The target was AcrR, a helix-turn-helix transcriptional regulator from Actinomycetes. The site combined a helical surface, with exposed acidic side chains and small glycines and alanines, and a neighboring loop region. The binder was an antibody Fv, numbered sequentially along each chain.

Target sequence: MPRNRQQIPKAEREAALVDHAWELFATRGYKGTSLAEVGRAAGVAANAVRWYFPTKDDLFAAALDHYVTQVRERIEADEELAGDPQRELVALLLDMEPYRGLHREAYERIGDSEALAGTYGQIQEWLEGRLLAAITGELPADADVGLIADTAHVLFEGLLVSVRRLDRPTAEVVQLLTEALTAAAAARCGAGG

Starting antibody: VH: QVQLVQSGAEVKKPGASVKVSCKASGYLDTNLVIHWVRQAPGQRLEWMGWILLKYGYLKYSQKFQGRVTITRDTSASTAYMELSSLRSEDTAVYYCAGSFPGPRLSHYFYYWGQGTLVTVSS VL: DIQMTQSPSTLSASVGDRVTITCRASQSDDPFLAWYQQKPGKAPKLLIYDVSTLYSGVPSRFSGSGSGTEFTLTISSLQPDDFATYYCQQKDESSWTFGQGTKVEIK

This is the structural model for those sequences.
Amino acid sequence: MPRNRQQIPKAEREAALVDHAWELFATRGYKGTSLAEVGRAAGVAANAVRWYFPTKDDLFAAALDHYVTQVRERIEADEELAGDPQRELVALLLDMEPYRGLHREAYERIGDSEALAGTYGQIQEWLEGRLLAAITGELPADADVGLIADTAHVLFEGLLVSVRRLDRPTAEVVQLLTEALTAAAAARCGAGG
Amino acid sequence: QVQLVQSGAEVKKPGASVKVSCKASGYLDTNLVIHWVRQAPGQRLEWMGWILLKYGYLKYSQKFQGRVTITRDTSASTAYMELSSLRSEDTAVYYCAGSFPGPRLSHYFYYWGQGTLVTVSS
Amino acid sequence: DIQMTQSPSTLSASVGDRVTITCRASQSDDPFLAWYQQKPGKAPKLLIYDVSTLYSGVPSRFSGSGSGTEFTLTISSLQPDDFATYYCQQKDESSWTFGQGTKVEIK
């Protein structure tokens, strides 16, 4: 008989490693977390962790992706937020705010990790989609929605990674953004008209 | 099956720029990572940079920082690499290569374009 | 930066021979080394990834092994289609690095 290993599917084992990794990254940061520590928390050797996640960046990307996916799914299932894309958008930004330092570490490393780039691309796509859903009914028919999304992207990145603390509610900042983008879109189309 | 098709060979003078295109086909969305890799005659492959086609994140090799510009046209599933201030030692075949933005998947080059010969001569 | 050194630089062999190519990395203990095959005038093709895993469509006569800083590619019984140049490749934190290549020639 082969040596008895747990018969847990590979995906289930990966998920357990990712859960432990998130807990450590969230409390100790990127620099304060090692593959060996994640292994110990999950009851496996460091070499076994490397078999699933060859580098710390690979594990970091998976942990961030898992965390944001859980938050996004909770928001999408929340009946109090249903049908209100702006409130959904603000809810995600508020959930991510306590981990701003971790998001800064991730952005500094995106060039070193295609997996991190994929994760943050999906986050930005979700945020931009909610913004557009929130304001589409107020835009001119020929508005450049791509440019609007690109402009909002810059603000969302600022909110995710800013070192400077603003004593203003996130909902208020987002509300001004939606108002400003709507007004700018109208002015640009009217000026060409 | 993904295919990468590159633009044709080019002859350039020192100091000029060259822009090579790489069109991805056989794939229904644009989540490919496109790398640029060159090979001078008789020499090893040399990585130049990557772009995540769908989202536009990118990285340049330190060696080429300041001379290389990688861009994309997502609607055409096409990446571009422009190398400026060309020198005779930039004569090489330039390849685009495809990867995916996943943990282990991002480490290897699964698809390759046919290569574009760039000759720099005075 | 990782530096990758292959040996031998050139190898002469006959059809049916067992061929072994070595790749030495200046550092690294990670299992993410790949091997590529390149024929004259053609782009490289992925043969093996993660040290020992054959890519789809690659014949079983190809195998990879190694750990730490030393890795090998083995062709158990050389075929006419196998005369080519072979490259190893690793990714470090910020770059992808290739070996200088090993040319396998007909004897």
């Amino acid at each position: 008989m082969p040596r008895n290993r747990q018969q847990i599917p590979k995906a289930e084992r990966e998920a357990a490693l990712v859960d432990h990794a998130w807990e450590l990254f969230a409390t100790r940061g990127y620099k304060g977390t090692s593959l060996a520590e994640v292994g110990r928390a999950a009851g496996v050797a460091a070499n076994a962790v490397r078999w699933y996640f060859p580098t710390k960046d690979d594990l970091f990307a998976a942990a961030l992706d898992h965390y944001v996916t859980q938050v996004r799914e909770r928001i999408e299932a929340d009946e109090e937020l249903a049908g209100d894309p702006q409130r959904e958008l603000v809810a995600l930004l508020l959930d991510m705010e306590p981990y701003r330092g971790l998001h800064r570490e991730a952005y500094e490393r995106i060039g070193d990790s295609e997996a991190l780039a994929g994760t943050y691309g999906q986050i930005q796509e979700w945020l931009e989609g909610r913004l557009l859903a929130a304001i589409t009914g107020e835009l001119p028919a020929d508005a450049d929605v791509g440019l609007i999304a690109d402009t909002a992207h810059v603000l969302f990145e600022g909110l995710l990674v800013s070192v400077r603390r603003l004593d203003r509610p996130t909902a208020e900042v987002v509300q001004l953004l939606t108002e400003a983008l709507t007004a700018a879109a109208a002015a640009r189309c009217g000026a060409g008209g | 099956q993904v295919q990468l098709v590159q633009s044709g060979a080019e002859v350039k003078k020192p100091g000029a720029s060259v822009k090579v295109s790489c069109k991805a086909s056989g794939y229904l969305d644009t989540n490919l990572v496109i790398h640029w890799v060159r090979q001078a005659p008789g020499q090893r492959l040399e990585w130049m940079g990557w772009i995540l086609l769908k989202y536009g994140y990118l990285k340049y090799s330190q060696k080429f920082q300041g001379r290389v510009t990688i861009t994309r046209d997502t609607s055409a599933s096409t990446a571009y690499m422009e190398l400026s201030s060309l020198r005779s030692e930039d004569t090489a075949v330039y390849y685009c290569a495809g990867s995916f933005p996943g943990p282990r998947l991002s480490h290897y080059f699964y698809y390759w374009g046919q290569g574009t010969l760039v000759t720099v001569s005075s | 930066d990782i530096q990758m050194t292959q040996s031998p630089s050139t190898l002469s062999a006959s059809v049916g021979d067992r061929v072994t190519i070595t790749c030495r990395a200046s550092q690294s203990d990670d299992p993410f080394l790949a091997w590529y095959q390149q024929k004259p005038g053609k782009a490289p093709k992925l043969l093996i990834y993660d040290v020992s895993t054959l890519y789809s469509g690659v014949p079983s006569r190809f195998s990879g092994s190694g750990s730490g800083t030393e890795f090998t590619l083995t062709i158990s019984s050389l075929q006419p289609d196998d005369f080519a140049t072979y490259y190893c490749q690793q990714k470090d934190e910020s770059s992808w690095t290739f070996g200088q290549g090993t040319k396998v020639e007909i004897k």

All structures and outcomes here were computed, so experiments might tell a different story.

At the start, heavy-chain CDR-H2 lay along the target from Ile110 to Glu125, while CDR-H3 reached Trp51, Phe53, Pro54 and Asp58. Both chains met target Glu114. Each candidate was built on, and compared with, the best design so far, called the reference.

The first candidate, heavy-chain P101N+S106V, was predicted to impair binding severely. Both original CDR-H3 residues had packed against target Glu114, and the variant had no reliable pose. Losing proline's rigidity or crowding position 106 could have been responsible, but the pair did not separate these effects.

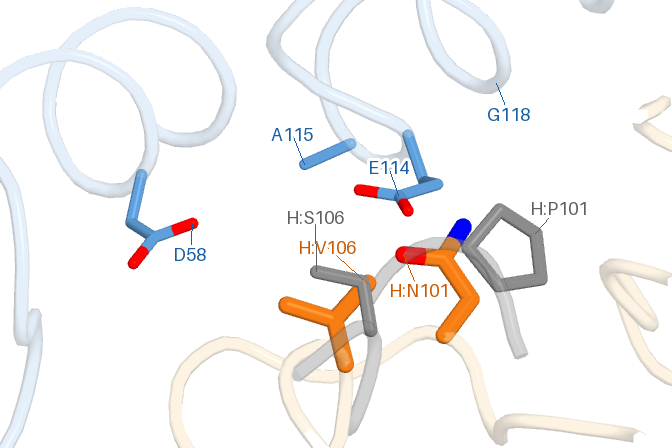
Heavy-chain P101N+S106V near target Asp58, Glu114, Ala115 and Gly118, with old side chains gray, new ones orange and target residues blue. Here and below, any dashes link polar atoms that lie close in one sampled model; the discussion ignores those that don't recur across predictions.

With heavy-chain G102L, computed binding went up sharply, and this became the reference. Leucine only grazed target Ala115, as glycine had. Elsewhere, heavy-chain Tyr57 gained packing on target Gly121, the heavy-chain Arg104 backbone hydrogen-bonded to target Asp58, and light-chain Phe32 reached target Thr55, although heavy-chain Pro101 left Glu114. Replacing a flexible glycine may have settled CDR-H3 into a more useful shape.

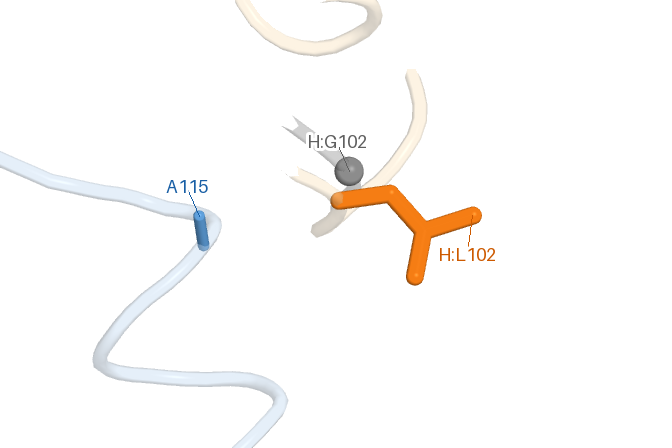
Heavy-chain G102L beside target Ala115.

Heavy-chain S106N made the modelled interaction weaker. Asparagine kept serine's packing on target Glu114 and added a hydrogen bond to Asp58, but heavy-chain Tyr57 lost target Tyr120 and Gly121. An added hydrogen bond apparently could not pay for disturbed packing elsewhere.

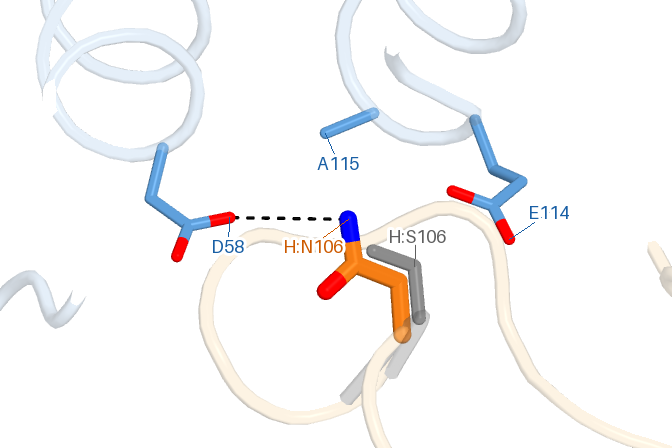
Heavy-chain S106N with target Asp58, Glu114 and Ala115.

Heavy-chain Y57I+R104I brought a large predicted loss. In CDR-H2, isoleucine kept target Ile110 and Ala117 but lacked the tyrosine's reach to Tyr120 and Gly121. In CDR-H3, arginine's hydrogen bond to the target Trp51 backbone disappeared. The salt bridge between light-chain Lys91 and target Glu114 also broke, leaving several possible causes.

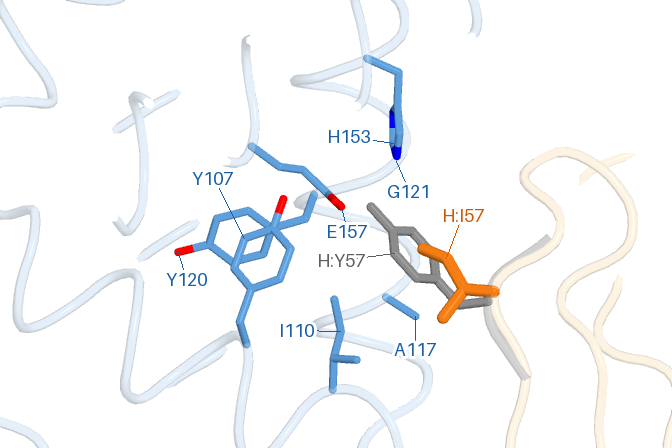
Heavy-chain Y57I with target Tyr107, Ile110, Ala117, Tyr120, Gly121, His153 and Glu157.

Heavy-chain W50T was predicted to diminish binding greatly. The CDR-H2 tryptophan had covered target Gly111, Glu114 and Ala117, and with threonine no dependable pose emerged. Small residues leave a helix surface open to a broad ring, which threonine probably could not replace.

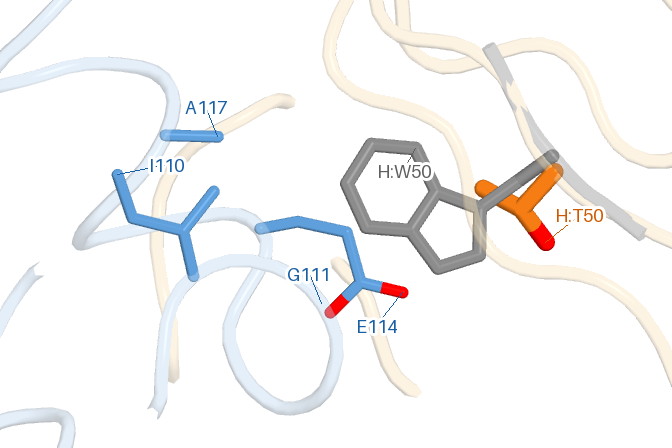
Heavy-chain W50T laid onto the earlier design's pose, with target Ile110, Gly111, Glu114 and Ala117.

When heavy-chain Y57D was paired with light-chain F32T, computed binding went down steeply. Aspartate, like isoleucine, retained target Ile110 and Ala117 but lost Tyr120 and Gly121, and it brought negative charge to an already acidic site. The CDR-L1 threonine touched target Pro54 where phenylalanine had touched Thr55. With both rings gone, neither mutation could be blamed alone.

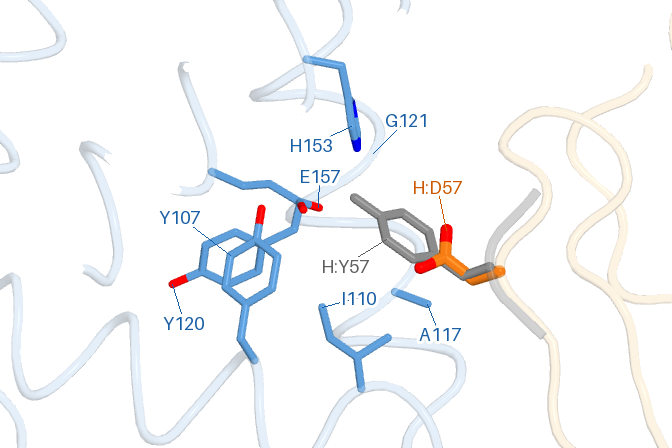
Heavy-chain Y57D with target Tyr107, Ile110, Ala117, Tyr120, Gly121, His153 and Glu157.

Heavy-chain R104N left predicted binding about the same, and the reference stood. Asparagine traded the contacts with target Trp51, Pro54 and Asp58 for a hydrogen bond to Glu14. Target Glu114 lost its salt bridge to light-chain Lys91 but gained hydrogen bonds from the heavy chain. Arginine thus seemed replaceable, pointing tentatively to position 57 in the Y57I+R104I result.

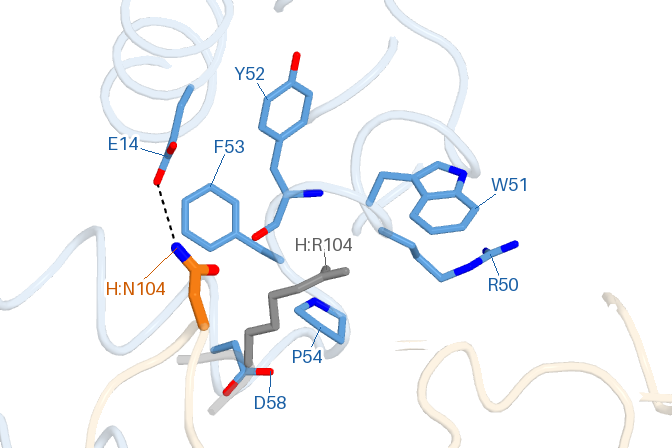
Heavy-chain R104N with target Glu14, Arg50, Trp51, Tyr52, Phe53, Pro54 and Asp58.

For heavy-chain L102K+S106F, the modelled interaction became much weaker. Lysine merely brushed target Ala115 and Gln122, while phenylalanine extended serine's Glu114 contact to Ser113 and Ala115. Yet heavy-chain Tyr57 lost target Gly121, and the light-chain Lys91 salt bridge broke. Every larger residue tried at 106 had accompanied a predicted loss, suggesting limited room, though only asparagine was tested alone.

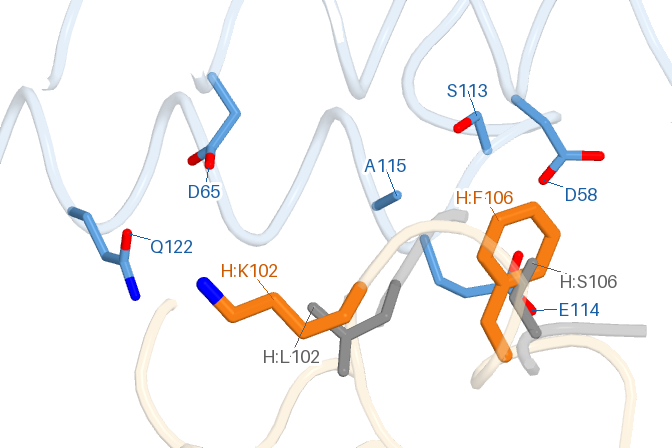
Heavy-chain L102K+S106F with target Asp58, Asp65, Ser113, Glu114, Ala115 and Gln122.

Heavy-chain L52V+Y55G was predicted to improve binding and became the reference. Valine kept leucine's packing on target Ala117. Glycine gave up the tyrosine's packing on Gly121, Gln122 and Glu125, but hydrogen-bonded to Glu125 through its backbone. Heavy-chain Lys54 now packed on that glutamate, and Tyr57 gained packing and a hydrogen bond with target Tyr107. Together, the smaller side chains may have let CDR-H2 sit closer.

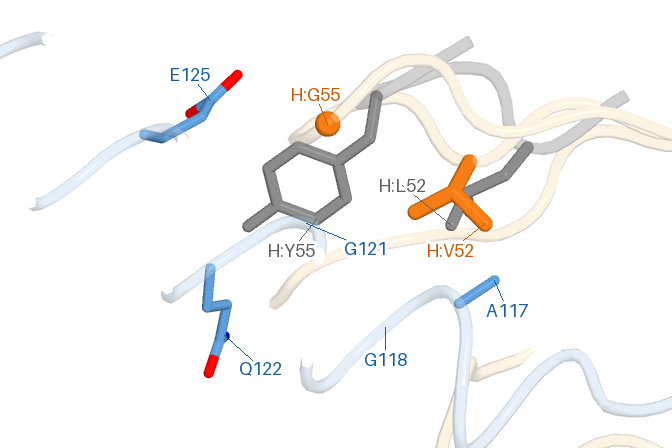
Heavy-chain L52V+Y55G with target Ala117, Gly118, Gly121, Gln122 and Glu125.

Heavy-chain S99L with light-chain E93R gave a predicted gain, and both were carried forward. In CDR-H3, serine had made no steady contact, whereas leucine packed on target Glu114. CDR-L3 position 93 only skimmed target Asp112 before and after, though reversing its charge may have relieved repulsion. Heavy-chain Asn31 also gained a hydrogen bond to the target Gly118 backbone. Either mutation, or both, could have supplied the benefit.

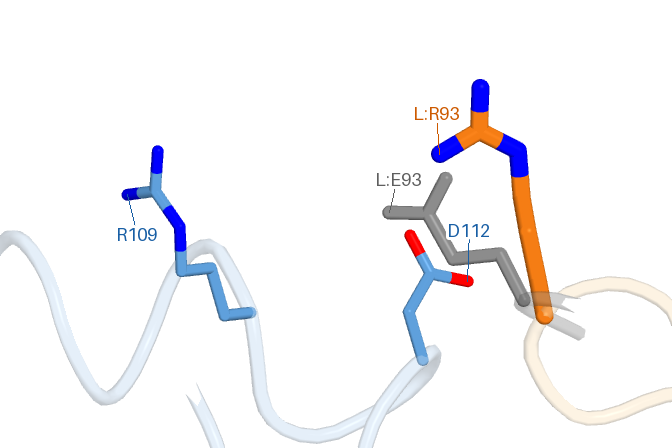
Light-chain E93R with target Arg109 and Asp112.

After heavy-chain N31V with light-chain Y49R, computed binding hardly moved, and neither was kept. In CDR-H1, valine lost asparagine's hydrogen bond to target Gly118 but packed on Gly118 and Gln122, perhaps an even trade. Light-chain framework position 49 made no steady contact with either side chain.

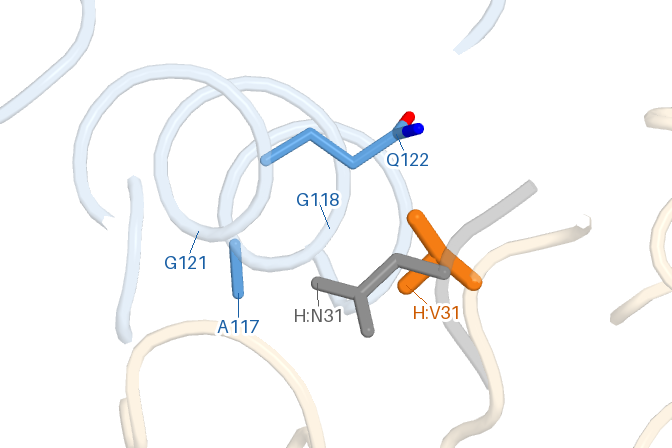
Heavy-chain N31V with target Ala117, Gly118, Gly121 and Gln122.

Light-chain F32L had little predicted effect on binding and was not retained. Phenylalanine had packed on target Pro54 and Thr55, which leucine scarcely reached, while heavy-chain His107 picked up Pro54. The ring appeared dispensable here, hinting that Y57D had mattered more than F32T.

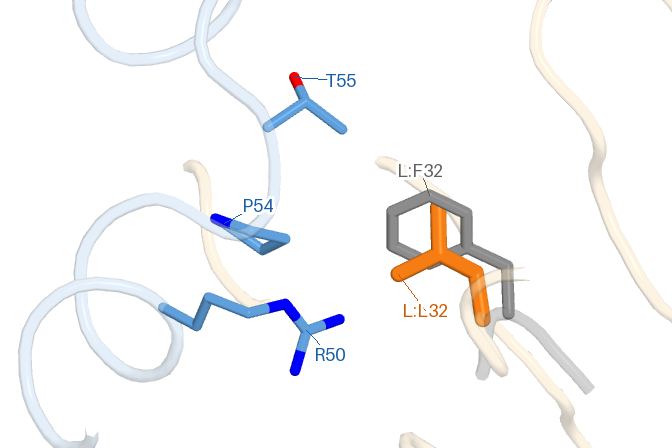
Light-chain F32L with target Arg50, Pro54 and Thr55.

Heavy-chain Y57T with light-chain S94P produced a large predicted loss. By now, Tyr57 hydrogen-bonded to target Tyr107 and Glu157 and packed on Tyr107, Ile110, Ala117, Tyr120, Gly121, Gln124 and His153. Threonine kept only Ala117. In CDR-L3, proline lost serine's hydrogen bond to the target Gly111 backbone and most of its contact with Asp112. The tyrosine's broad footprint made its removal the likelier cause, though both may have contributed.

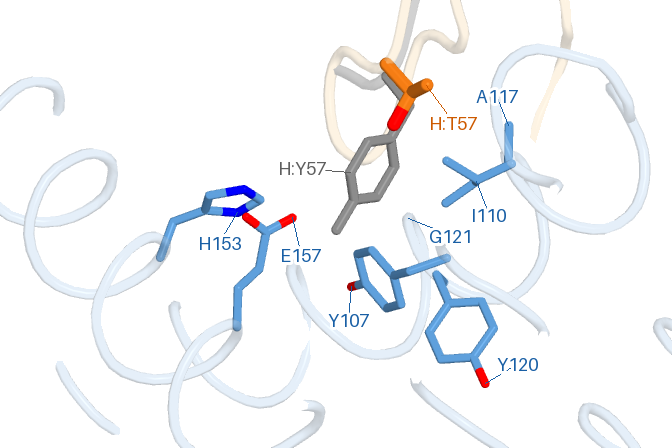
Heavy-chain Y57T with target Tyr107, Ile110, Ala117, Tyr120, Gly121, His153 and Glu157.

With heavy-chain N31G+V33A, the modelled interaction was essentially unchanged, so the reference stayed. Glycine lost asparagine's hydrogen bond and packing at target Gly118, and alanine barely reached Glu114, where valine had packed. These CDR-H1 contacts apparently contributed little.

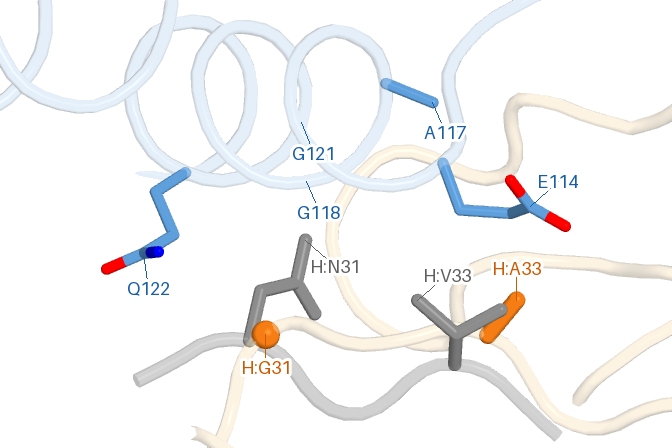
Heavy-chain N31G+V33A with target Glu114, Ala117, Gly118, Gly121 and Gln122.

The best design overall combined heavy-chain L52V+Y55G+S99L+G102L with light-chain E93R. It had a confidently modelled interface and was predicted to bind far better than the starting antibody.

Final antibody: VH: QVQLVQSGAEVKKPGASVKVSCKASGYLDTNLVIHWVRQAPGQRLEWMGWIVLKGGYLKYSQKFQGRVTITRDTSASTAYMELSSLRSEDTAVYYCAGLFPLPRLSHYFYYWGQGTLVTVSS VL: DIQMTQSPSTLSASVGDRVTITCRASQSDDPFLAWYQQKPGKAPKLLIYDVSTLYSGVPSRFSGSGSGTEFTLTISSLQPDDFATYYCQQKDRSSWTFGQGTKVEIK

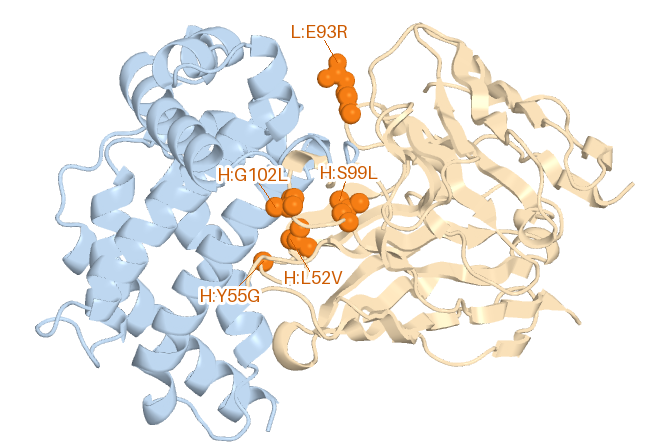
The final complex, with the target pale blue, the binder pale orange and side chains that differ from the start as orange spheres.

For this target, the predictions favored broad aromatic side chains against the helical surface: heavy-chain Trp50 over target Gly111, Glu114 and Ala117, and heavy-chain Tyr57 spanning target Tyr107, Tyr120 and Gly121, with hydrogen bonds to Tyr107 and Glu157. The evidence was direct for Trp50, while Tyr57 was only ever replaced alongside another mutation. Nearby, the predictions favored the smaller heavy-chain pair Val52 and Gly55. In CDR-H3, they preferred leucine to glycine at 102 and a small serine at 106, with Leu99 favored in combination with light-chain Arg93.

The target's acidic residues were met by basic partners: Asp112 by heavy-chain Lys59, Glu114 by light-chain Lys91, and Glu125 by heavy-chain framework Arg72. Heavy-chain positions 31, 33 and 104 and light-chain positions 32 and 49 tolerated some substitutions. The predictions argued against shrinking heavy-chain Trp50 or Tyr57, enlarging Ser106, or adding a local contact at the expense of the packing around Tyr57.